# Antibody Fv substitutions against the BLUF domain protein from Methylophaga

Target, BLUF domain protein (Methylophaga): MYSITYVSKATEDYSQAQLLALLEVCHRNNLRDKLTGQLLYKDREFMQVLEGDEMVLKRVFEKICRDKRHKNILILDEGFIQQREFDDWSMGFNNLDEELQHHIPGYSDILNYPLTGHEFQAQPSLAQKLLLSFKSPPPV
Starting antibody Fv, heavy then light chain, each numbered sequentially: VH: EVKLVESGGDLVKPGGSLKLSCAASGFTFSSFRMSWVRQTPDKRLEWVATIFARTGSTYYPDSVKGRFTISRDNAKNTLYLQIDSLKSEDTAIYFCARLFYYGDSAYWGQGTSVTVSS VL: DIVMTQSPATLSVTPGDRVSLSCRASQTIGTQLHWYQQKSHESPRLLIKFADTLISGIPSRFSGSGSGSDFTLSINSVEPEDVGVYYCQNSRGHPYTFGGGTKLEIK

Structure prediction before any mutation:
Amino acid sequence: MYSITYVSKATEDYSQAQLLALLEVCHRNNLRDKLTGQLLYKDREFMQVLEGDEMVLKRVFEKICRDKRHKNILILDEGFIQQREFDDWSMGFNNLDEELQHHIPGYSDILNYPLTGHEFQAQPSLAQKLLLSFKSPPPV
Amino acid sequence: EVKLVESGGDLVKPGGSLKLSCAASGFTFSSFRMSWVRQTPDKRLEWVATIFARTGSTYYPDSVKGRFTISRDNAKNTLYLQIDSLKSEDTAIYFCARLFYYGDSAYWGQGTSVTVSS
Amino acid sequence: DIVMTQSPATLSVTPGDRVSLSCRASQTIGTQLHWYQQKSHESPRLLIKFADTLISGIPSRFSGSGSGSDFTLSINSVEPEDVGVYYCQNSRGHPYTFGGGTKLEIK
């Protein structure tokens, strides 16, 4: 099992409709490729943890690096892991209508609420801790 | 506040070994990739090692690969650099660094001095 | 390895001058270029990330520009506290490499 964690800068301030379109494409492609993890978008920045087969994940990441929707890609972590830490792949971003959240496959509401144990168990994994730092950046 | 404190620098002979330590505080150490950067007497900076937090994967430039080993102890919030087969070219101030992350800044310690002299 | 070449090696200026420091990468790195300042007896301090993004708490007289292989750090009105050595660093991939530095000094 392999994992890549990265951050990047969005090339524009994406609308809810654009983020939903990105979610739909990524959710379909990652399901096909048996990739799990989470993509977060906040304040024109992306952060993603991906988990899956090494060859598949590296091929997908090369496509991610060529994607014009973002730039300044920085790998925060990469290498082998013992097991998946996510059951599926999801995408989190703010301002989605609450009624729509229940009908959009792959949407995560993680950014809409304060840090809780509900989304992650009382003992979150290292990958979950890294994603939580994106939600509430450390104080200056 | 983010704080990084290096220790373990010394005067050593060529072919010797040394282990550097970096005590970290003020942030969730276990969540951040960590690096060692050295500054040679001519003031040049050279990145010499990185260790990732989750995967534990390590990276080195060719100049030190096979001789330097970066490691971490997340329970002690401590970063290490094992330096083997020391050469005179390894004489430098060694900095522990948390390179910039999704936050706005990067943090460096004060450095620890390694001198390789016969 | 990506070689980072900085020029000039030394820049002597009068307070209030506008200055530009050059950094060139041996191959294209997009905007994966960062600028550090090191004052005497201090550790390096990050000024600018990703070519043009000013770090919080850094004075607005500092700015960065460029993409691809040619990058510039500008100080639009030099102050005496700006004395030090300025380094560029690439982060496109391993190994991360630094330029040789530009020493800024006051006449």
């Amino acid at each position: 099992m392999y994992s890549i964690t990265y951050v990047s800068k969005a090339t524009e301030d994406y609308s809810q409709a654009q983020l939903l379109a990105l979610l739909e494409v990524c959710h379909r492609n990652n399901l096909r490729d048996k990739l799990t993890g989470q993509l977060l978008y906040k304040d024109r920045e992306f952060m993603q943890v991906l988990e899956g087969d090494e060859m598949v994940l590296k091929r997908v990441f090369e496509k991610i690096c060529r994607d014009k929707r973002h730039k300044n890609i920085l790998i925060l972590d990469e290498g082998f892991i013992q097991q998946r830490e996510f059951d599926d792949w999801s995408m989190g971003f703010n301002n989605l209508d609450e009624e729509l959240q229940h009908h959009i496959p792959g949407y995560s509401d993680i950014l809409n609420y304060p840090l809780t144990g509900h989304e992650f168990q009382a003992q979150p994994s290292l990958a979950q801790k890294l994603l939580l730092s994106f939600k509430s950046p450390p104080p200056v | 506040e983010v704080k990084l404190v290096e220790s373990g620098g010394d005067l050593v002979k060529p072919g010797g070994s040394l282990k550097l330590s970096c005590a970290a505080s003020g942030f969730t150490f276990s969540s951040f990739r960590m690096s060692w950067v050295r500054q040679t007497p001519d003031k040049r900076l050279e990145w010499v090692a990185t260790i990732f937090a989750r995967t534990g994967s390590t990276y080195y430039p060719d100049s030190v690969k096979g001789r330097f080993t970066i490691s971490r102890d997340n329970a002690k919030n401590t970063l290490y650099l094992q330096i083997d087969s020391l050469k005179s070219e390894d004489t430098a101030i060694y900095f522990c660094a948390r390179l910039f992350y999704y936050g706005d800044s990067a943090y460096w310690g004060q450095g620890t001095s390694v001198t390789v002299s016969s | 390895d990506i070689v980072m070449t900085q020029s000039p090696a030394t820049l002597s200026v009068t307070p209030g001058d506008r200055v530009s420091l050059s950094c060139r990468a041996s191959q294209t790195i997009g905007t994966q270029l960062h600028w550090y300042q090191q004052k005497s007896h201090e550790s390096p301090r990050l000024l600018i990330k990703f070519a043009d993004t000013l770090i919080s708490g850094i004075p607005s007289r500092f700015s960065g520009s460029g993409s691809g292989s040619d990058f510039t750090l500008s100080i639009n009105s030099v102050e005496p506290e700006d004395v030090g050595v300025y380094y560029c660093q690439n982060s496109r991939g391993h190994p991360y490499t630094f330029g040789g530095g530009t020493k800024l000094e006051i006449k």

The structures and the effects on binding described here are all computed, best read as reasonable guesses from a structure prediction model and not as measurements.

Step 1. Three substitutions were made together in the parent sequence, the best design so far: heavy F52W and heavy R54K in CDR-H2, and light T31S in CDR-L1. Predicted binding was far weaker, and the parent sequence stayed. In the parent, heavy F52 lay against the target's L76 and D77, heavy R54 formed salt bridges with E51 and E85, and light T31 hydrogen-bonded to N72. The model found no reliable placement for the variant, so its new contacts cannot be read. Lysine keeps arginine's charge and serine keeps threonine's hydroxyl; tryptophan's extra bulk may have been harder to fit, though nothing here isolates it.

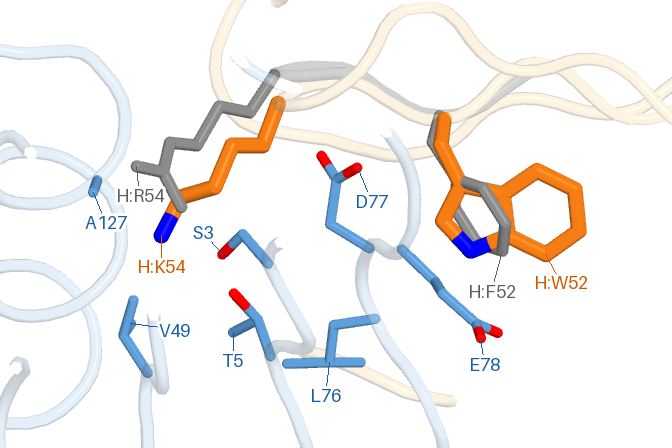
Heavy F52W and R54K near the target's L76, D77 and E78, with the variant laid onto the earlier design's pose; old side chains are gray, new ones orange and target residues blue. Throughout, dashed lines are the polar contacts of just the one model drawn; only those that persist from model to model count as bonds in the text.

Step 2. The next substitutions were heavy F52L and R54S in CDR-H2 and heavy Y102F in CDR-H3. The variant ranked far lower, leaving the parent sequence unchanged. Heavy Y102 had rested against the target's V7, E45 and F134, and phenylalanine differs from it only by lacking the hydroxyl, which had made no hydrogen bond in the parent. Leucine at 52 is still greasy but has no aromatic ring, a possible handicap beside L76 and D77. Again the variant had no dependable pose, and the three effects cannot be separated.

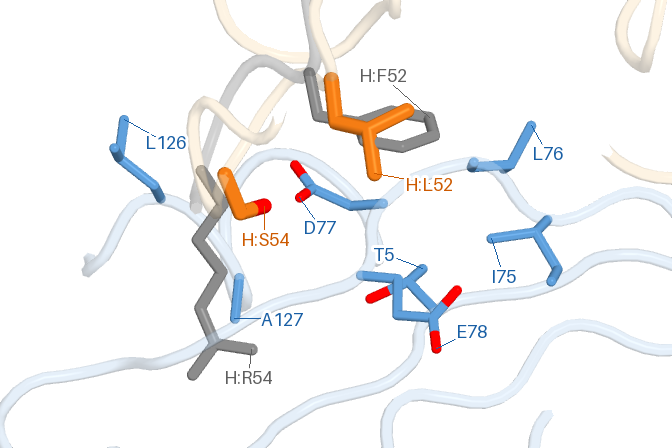
Heavy F52L and R54S near the target's I75, L76, D77 and L126, with the variant laid onto the earlier design's pose.

Step 3. Heavy T55N in CDR-H2 was paired with heavy Y102F in CDR-H3. The modelled interface deteriorated sharply, and the parent sequence was kept. Heavy T55 had been one of the busiest residues: its backbone and its side chain each hydrogen-bonded to the target's D77, its side chain also bonded to the backbone of E78, and it touched G79. Asparagine is polar too, but larger, and may have fitted less well in so crowded a spot. The model gave no trustworthy position for either new side chain, so this remains a guess.

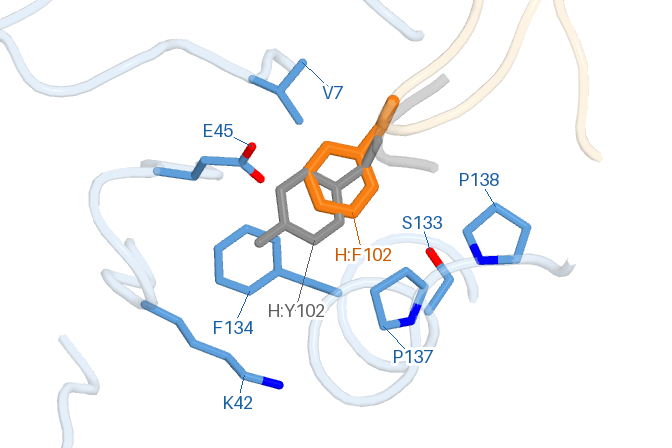
Heavy Y102F near the target's V7, E45, S133 and F134.

Step 4. Heavy F52L, R54K and S57T, all in CDR-H2, were introduced together. The result ranked far below the parent sequence, which was retained. Heavy S57 had used its side chain to hydrogen-bond to the backbone of the target's E78, and threonine also carries a hydroxyl that could do so. Lysine likewise preserved the positive charge at 54. The least conservative change was the loss of the aromatic ring at 52, which may have mattered, but with no settled pose the contacts do not explain the drop.

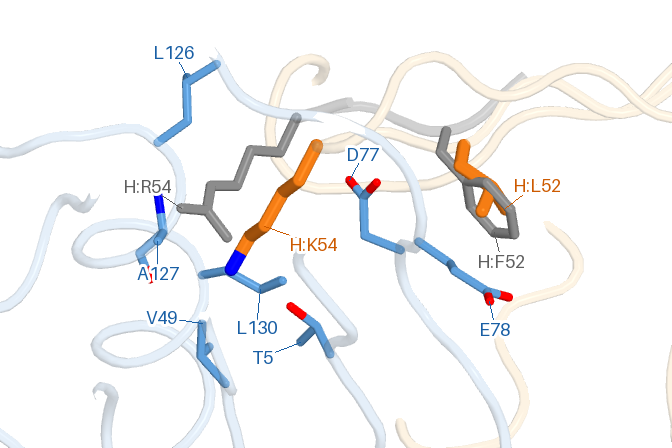
Heavy F52L and R54K near the target's D77, E78, L126 and A127, with the variant laid onto the earlier design's pose.

Step 5. This step combined heavy R54G and T55S in CDR-H2 with light Q32N in CDR-L1. Predicted binding was much weaker, so the parent sequence did not change. Light Q32 had reached the backbone of the target's I73 with its side chain; asparagine offers the same amide on a shorter chain and perhaps could not do the same. Glycine removed the whole side chain at 54, while serine kept the hydroxyl at 55 but lost a methyl group. The variant could not be placed with confidence, and the blame cannot be divided among the three.

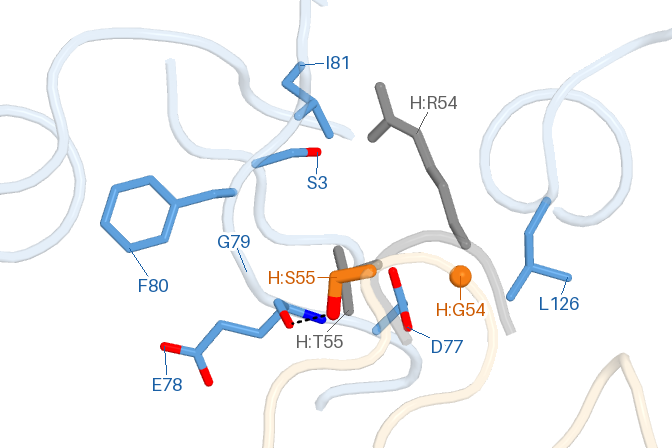
Heavy R54G and T55S near the target's D77, E78, G79 and I81.

Step 6. Heavy R54L in CDR-H2 and heavy Y102T in CDR-H3 were tried next. The modelled interface was far worse, and the parent sequence carried on. Threonine is much smaller than tyrosine and has no ring, so it probably covered less of the surface around the target's V7, E45 and F134. Leucine, for its part, could not form the salt bridges that heavy R54 had made with E51 and E85. No firm pose emerged to show which loss counted.

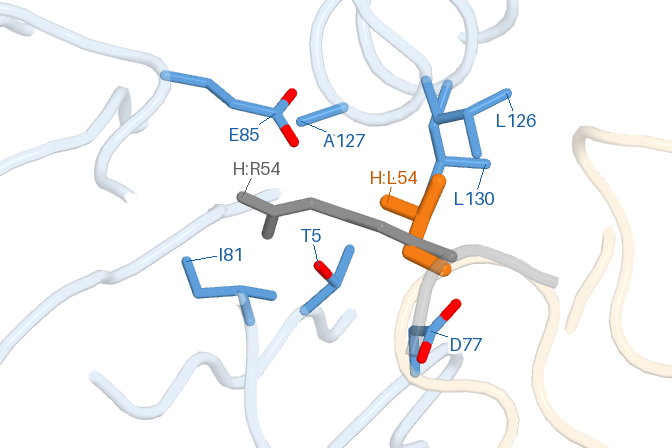
Heavy R54L near the target's D77, I81, E85 and L126, with the variant laid onto the earlier design's pose.

Step 7. Two neighbors in CDR-H2 were changed, heavy A53K and heavy T55M. The variant ranked far lower and was set aside in favor of the parent sequence. Heavy A53 had contributed a backbone hydrogen bond to the target's D77, which does not depend directly on its side chain. Heavy T55 had relied on its hydroxyl as well as its backbone, and methionine's nonpolar side chain is a poor substitute for that polar group, a likely part of the problem. The model offered no stable pose, and a long lysine next door may also have interfered.

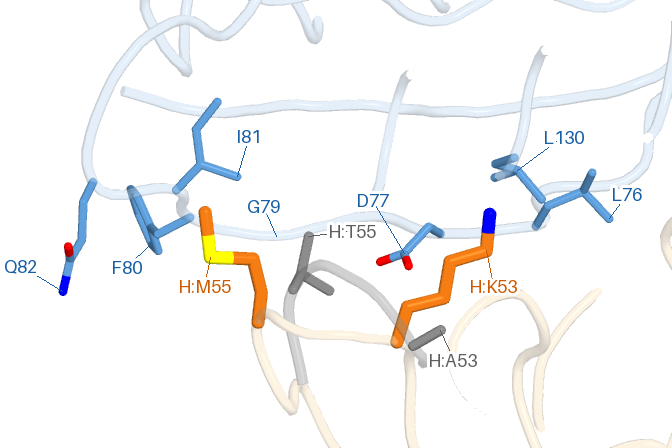
Heavy A53K and T55M near the target's L76, D77, G79 and I81, with the variant laid onto the earlier design's pose.

Step 8. Heavy F52H in CDR-H2 came together with light Q32W in CDR-L1. Predicted binding fell a long way, and the parent sequence stood. Histidine is aromatic but smaller and more polar than phenylalanine, which may suit the target's L76 less well. Tryptophan replaced the glutamine that had bonded to the backbone of I73, bringing far more bulk and no amide. Neither effect can be checked, since the variant's pose was unreliable.

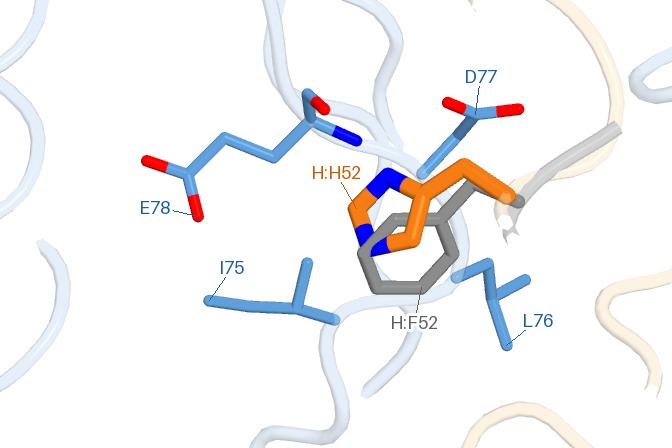
Heavy F52H near the target's I75, L76, D77 and E78, with the variant laid onto the earlier design's pose.

Step 9. Heavy R54G in CDR-H2 was joined by heavy G103R in CDR-H3. The modelled interface improved greatly, and this variant became the parent sequence. Heavy G103 had made no lasting contact; R103 formed a salt bridge with the target's E45 and lay against P138 and P139. Opposite charges make that new pairing a plausible source of the gain. Meanwhile G54 retained only the backbone hydrogen bond to D77, giving up arginine's other contacts. Heavy F52 also reached I75, while heavy R33 lost L74 and heavy A53 its bond to D77. The two substitutions were not tested apart.

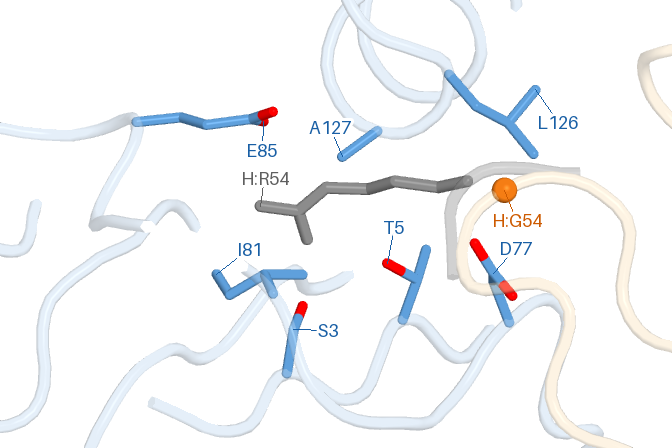
Heavy R54G near the target's S3, D77, I81, E85 and L126.

Step 10. Heavy F52Y in CDR-H2 and heavy R103M in CDR-H3 followed. Predicted binding was far weaker, and the parent sequence remained. Tyrosine at 52 kept every neighbor phenylalanine had, namely the target's I75, L76, D77 and E78, and heavy Y59 even gained a hydrogen bond to E78. Methionine at 103 still touched P138 but lost P139 and the salt bridge with E45. Being uncharged, it could not replace that pairing, which probably hurt, although the contribution of F52Y is unknown.

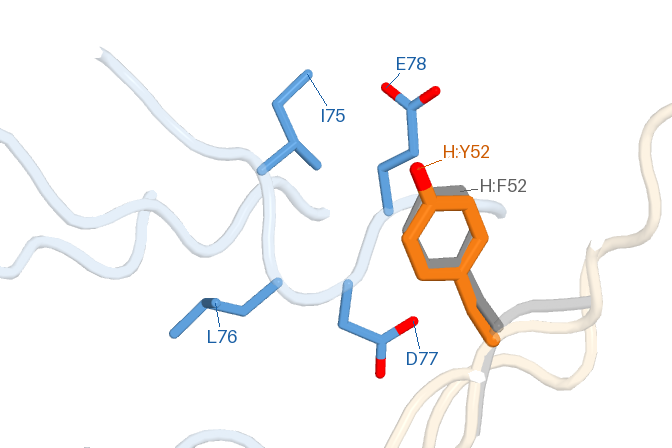
Heavy F52Y near the target's I75, L76, D77 and E78.

Step 11. Both substitutions fell in CDR-H3: heavy Y102M and heavy R103L. The variant ranked far lower, and the parent sequence was unchanged. Methionine at 102 held on to the target's V7 but let go of M47. Leucine at 103 had only a slight contact with E45 and none with the prolines. An uncharged side chain facing an acidic residue is a reasonable explanation, but the lost ring at 102 may have contributed as well.

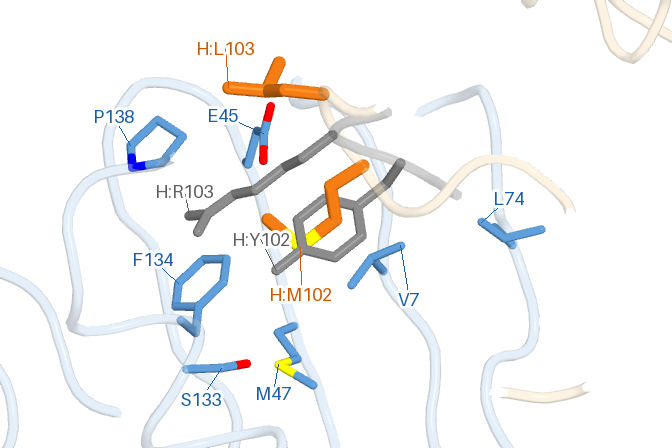
Heavy Y102M and R103L near the target's V7, E45, M47 and P138.

Step 12. Heavy F52L and S57T in CDR-H2 were combined with heavy R103G in CDR-H3. The modelled interface deteriorated severely, so the parent sequence was kept. Glycine took away the whole side chain that had paired with the target's E45 and covered P138 and P139, and that loss of charge probably weakened the fit. Leucine also replaced the ring that had spanned I75 to E78. The variant had no dependable pose, so the shares remain unknown.

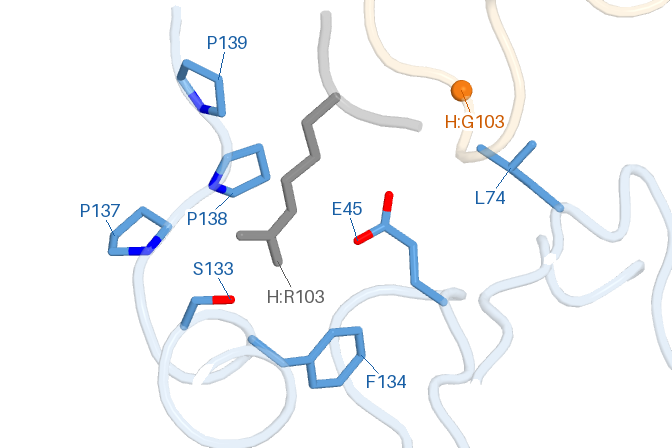
Heavy R103G near the target's E45, P137, P138 and P139, with the variant laid onto the earlier design's pose.

Step 13. Two CDR-H1 residues were replaced, with heavy S31D and heavy R33Y. Predicted binding was stronger, and the variant became the parent sequence. Heavy S31 had only grazed the target's L126; D31 settled against it and formed a salt bridge with K129, a pairing of opposite charges that may account for some of the gain. Heavy R33 gave up a side-chain bond to the backbone of I75, and Y33 lay against L76 instead. Heavy Y102 also gained a hydrogen bond to S133. The two substitutions were not separated.

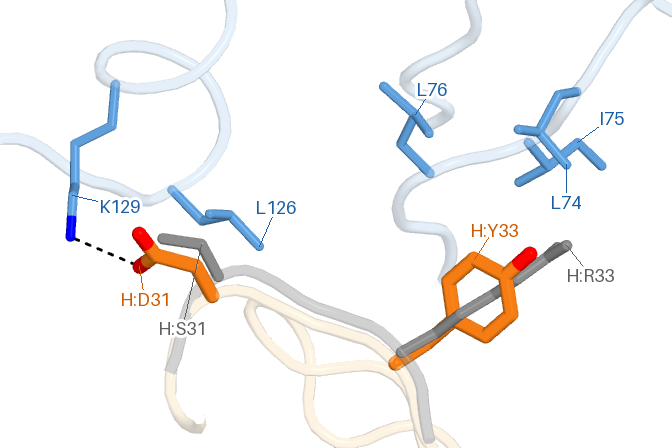
Heavy S31D and R33Y near the target's L76, L126 and K129.

Step 14. Heavy F52A and heavy G54T, both in CDR-H2, were made together. The result ranked far lower, and the parent sequence stayed in place. Alanine kept only a faint contact with the target's E78, where phenylalanine had covered I75, L76, D77 and E78; it is probably too small for the job. T54 hydrogen-bonded to D77 through its side chain, but G54's backbone bond was gone, as were both of heavy T55's bonds to D77. New contacts from heavy Y33 to D77 and from heavy R103 to the backbone of S133 did not make up for this.

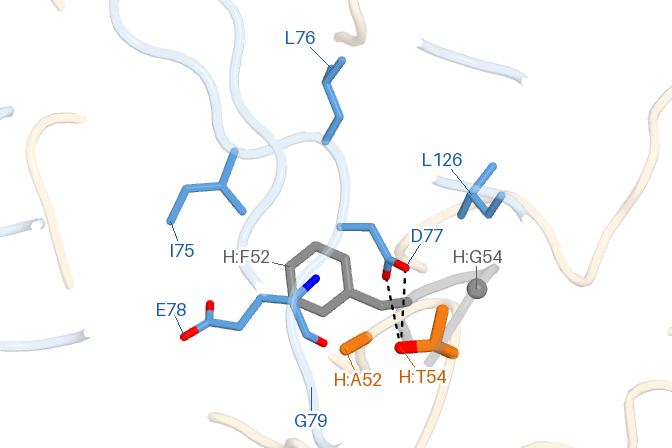
Heavy F52A and G54T near the target's I75, L76, D77 and E78.

Step 15. Heavy T55S in CDR-H2 accompanied heavy R103G in CDR-H3. Predicted binding dropped severely, and the parent sequence was retained. Serine kept the backbone bond to the target's D77 and the side-chain bond to the backbone of E78, but lost the side-chain bond to D77. Glycine at 103 lost the salt bridge with E45, a bond to the backbone of S136 and the contacts with P138 and P139. The missing charge is a likely factor, but the whole pose also shifted, which blurs the comparison.

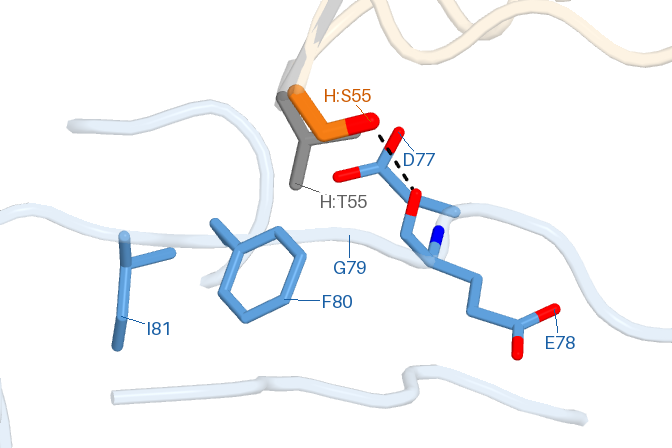
Heavy T55S near the target's D77, E78, G79 and F80.

Step 16. Heavy D31S in CDR-H1, heavy R103I in CDR-H3 and light F50H in CDR-L2 were introduced at once. The modelled interface became far worse, and the parent sequence held. Serine lost the salt bridge with the target's K129, and isoleucine lost the one with E45, keeping only P138. Giving up two charge pairs is a plausible cause. Light H50 still rested against N72, as phenylalanine had. Heavy Y59 and Y102 gained hydrogen bonds to E78 and E45, without rescuing the prediction.

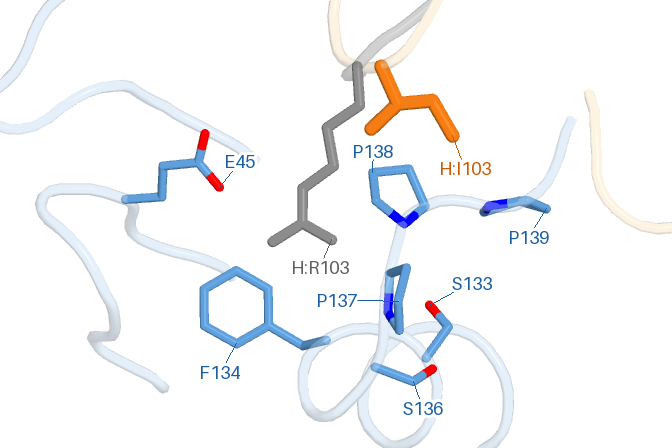
Heavy R103I near the target's E45, S136, P138 and P139.

Step 17. Heavy S57T in CDR-H2, heavy F100Y in CDR-H3 and light Y96W in CDR-L3 were combined. The variant ranked higher and became the parent sequence. T57 preserved the side-chain bond to the backbone of the target's E78. Y100 moved from L74 to L76, while light W96, like the tyrosine before it, made no lasting contact. Heavy Y59 gained a hydrogen bond to E78, but heavy Y102 lost its bond to S133. These mixed changes do not clearly explain the gain, and no single substitution can claim it.

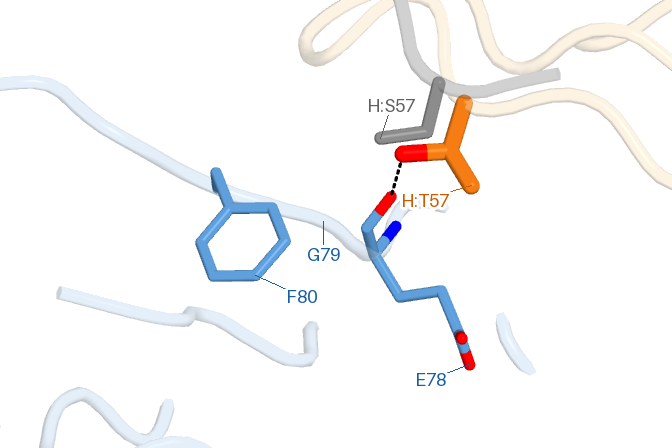
Heavy S57T near the target's E78, G79 and F80.

The variant from step 17 was the best overall, ranking far above the starting design, with a confidently predicted interface. It carries heavy S31D, R33Y, R54G, S57T, F100Y and G103R, and light Y96W.

Final antibody Fv, heavy then light chain: VH: EVKLVESGGDLVKPGGSLKLSCAASGFTFSDFYMSWVRQTPDKRLEWVATIFAGTGTTYYPDSVKGRFTISRDNAKNTLYLQIDSLKSEDTAIYFCARLYYYRDSAYWGQGTSVTVSS VL: DIVMTQSPATLSVTPGDRVSLSCRASQTIGTQLHWYQQKSHESPRLLIKFADTLISGIPSRFSGSGSGSDFTLSINSVEPEDVGVYYCQNSRGHPWTFGGGTKLEIK

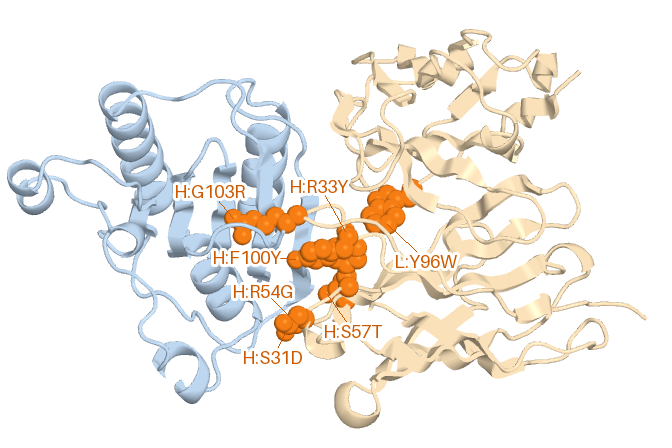
The whole final complex, with the target in pale blue, the binder in pale orange and the side chains that differ from the start as orange spheres.

## What this target wants from a binder

The predictions favor a heavy chain that does most of the work. Position 52 calls for phenylalanine against the target's I75, L76, D77 and E78: tryptophan, tyrosine, histidine, leucine and alanine all appeared in weaker variants, though always with other substitutions. Threonine is favored at 55, where backbone and side chain both bond to D77; asparagine, serine and methionine fared worse in combination.

Charge should match the target's. Arginine at 103 suits E45 and also reaches the prolines, and every uncharged replacement came with a large predicted loss. Aspartate at 31 suits K129. Tyrosines at 33, 100, 101 and 102 cover the greasy surface around L74 and L76, with 102 also reaching V7 and M47.

Some positions remain open. Glycine at 54 appeared in both a losing and a winning combination, as did threonine at 57, so neither can be judged alone. On the light chain, T31, Q32 and F50 contact N72 and I73, and their replacements were tested only within weaker sets; keeping them is the cautious choice. What the predictions advise against is removing the ring at heavy 52 or the charge at heavy 103.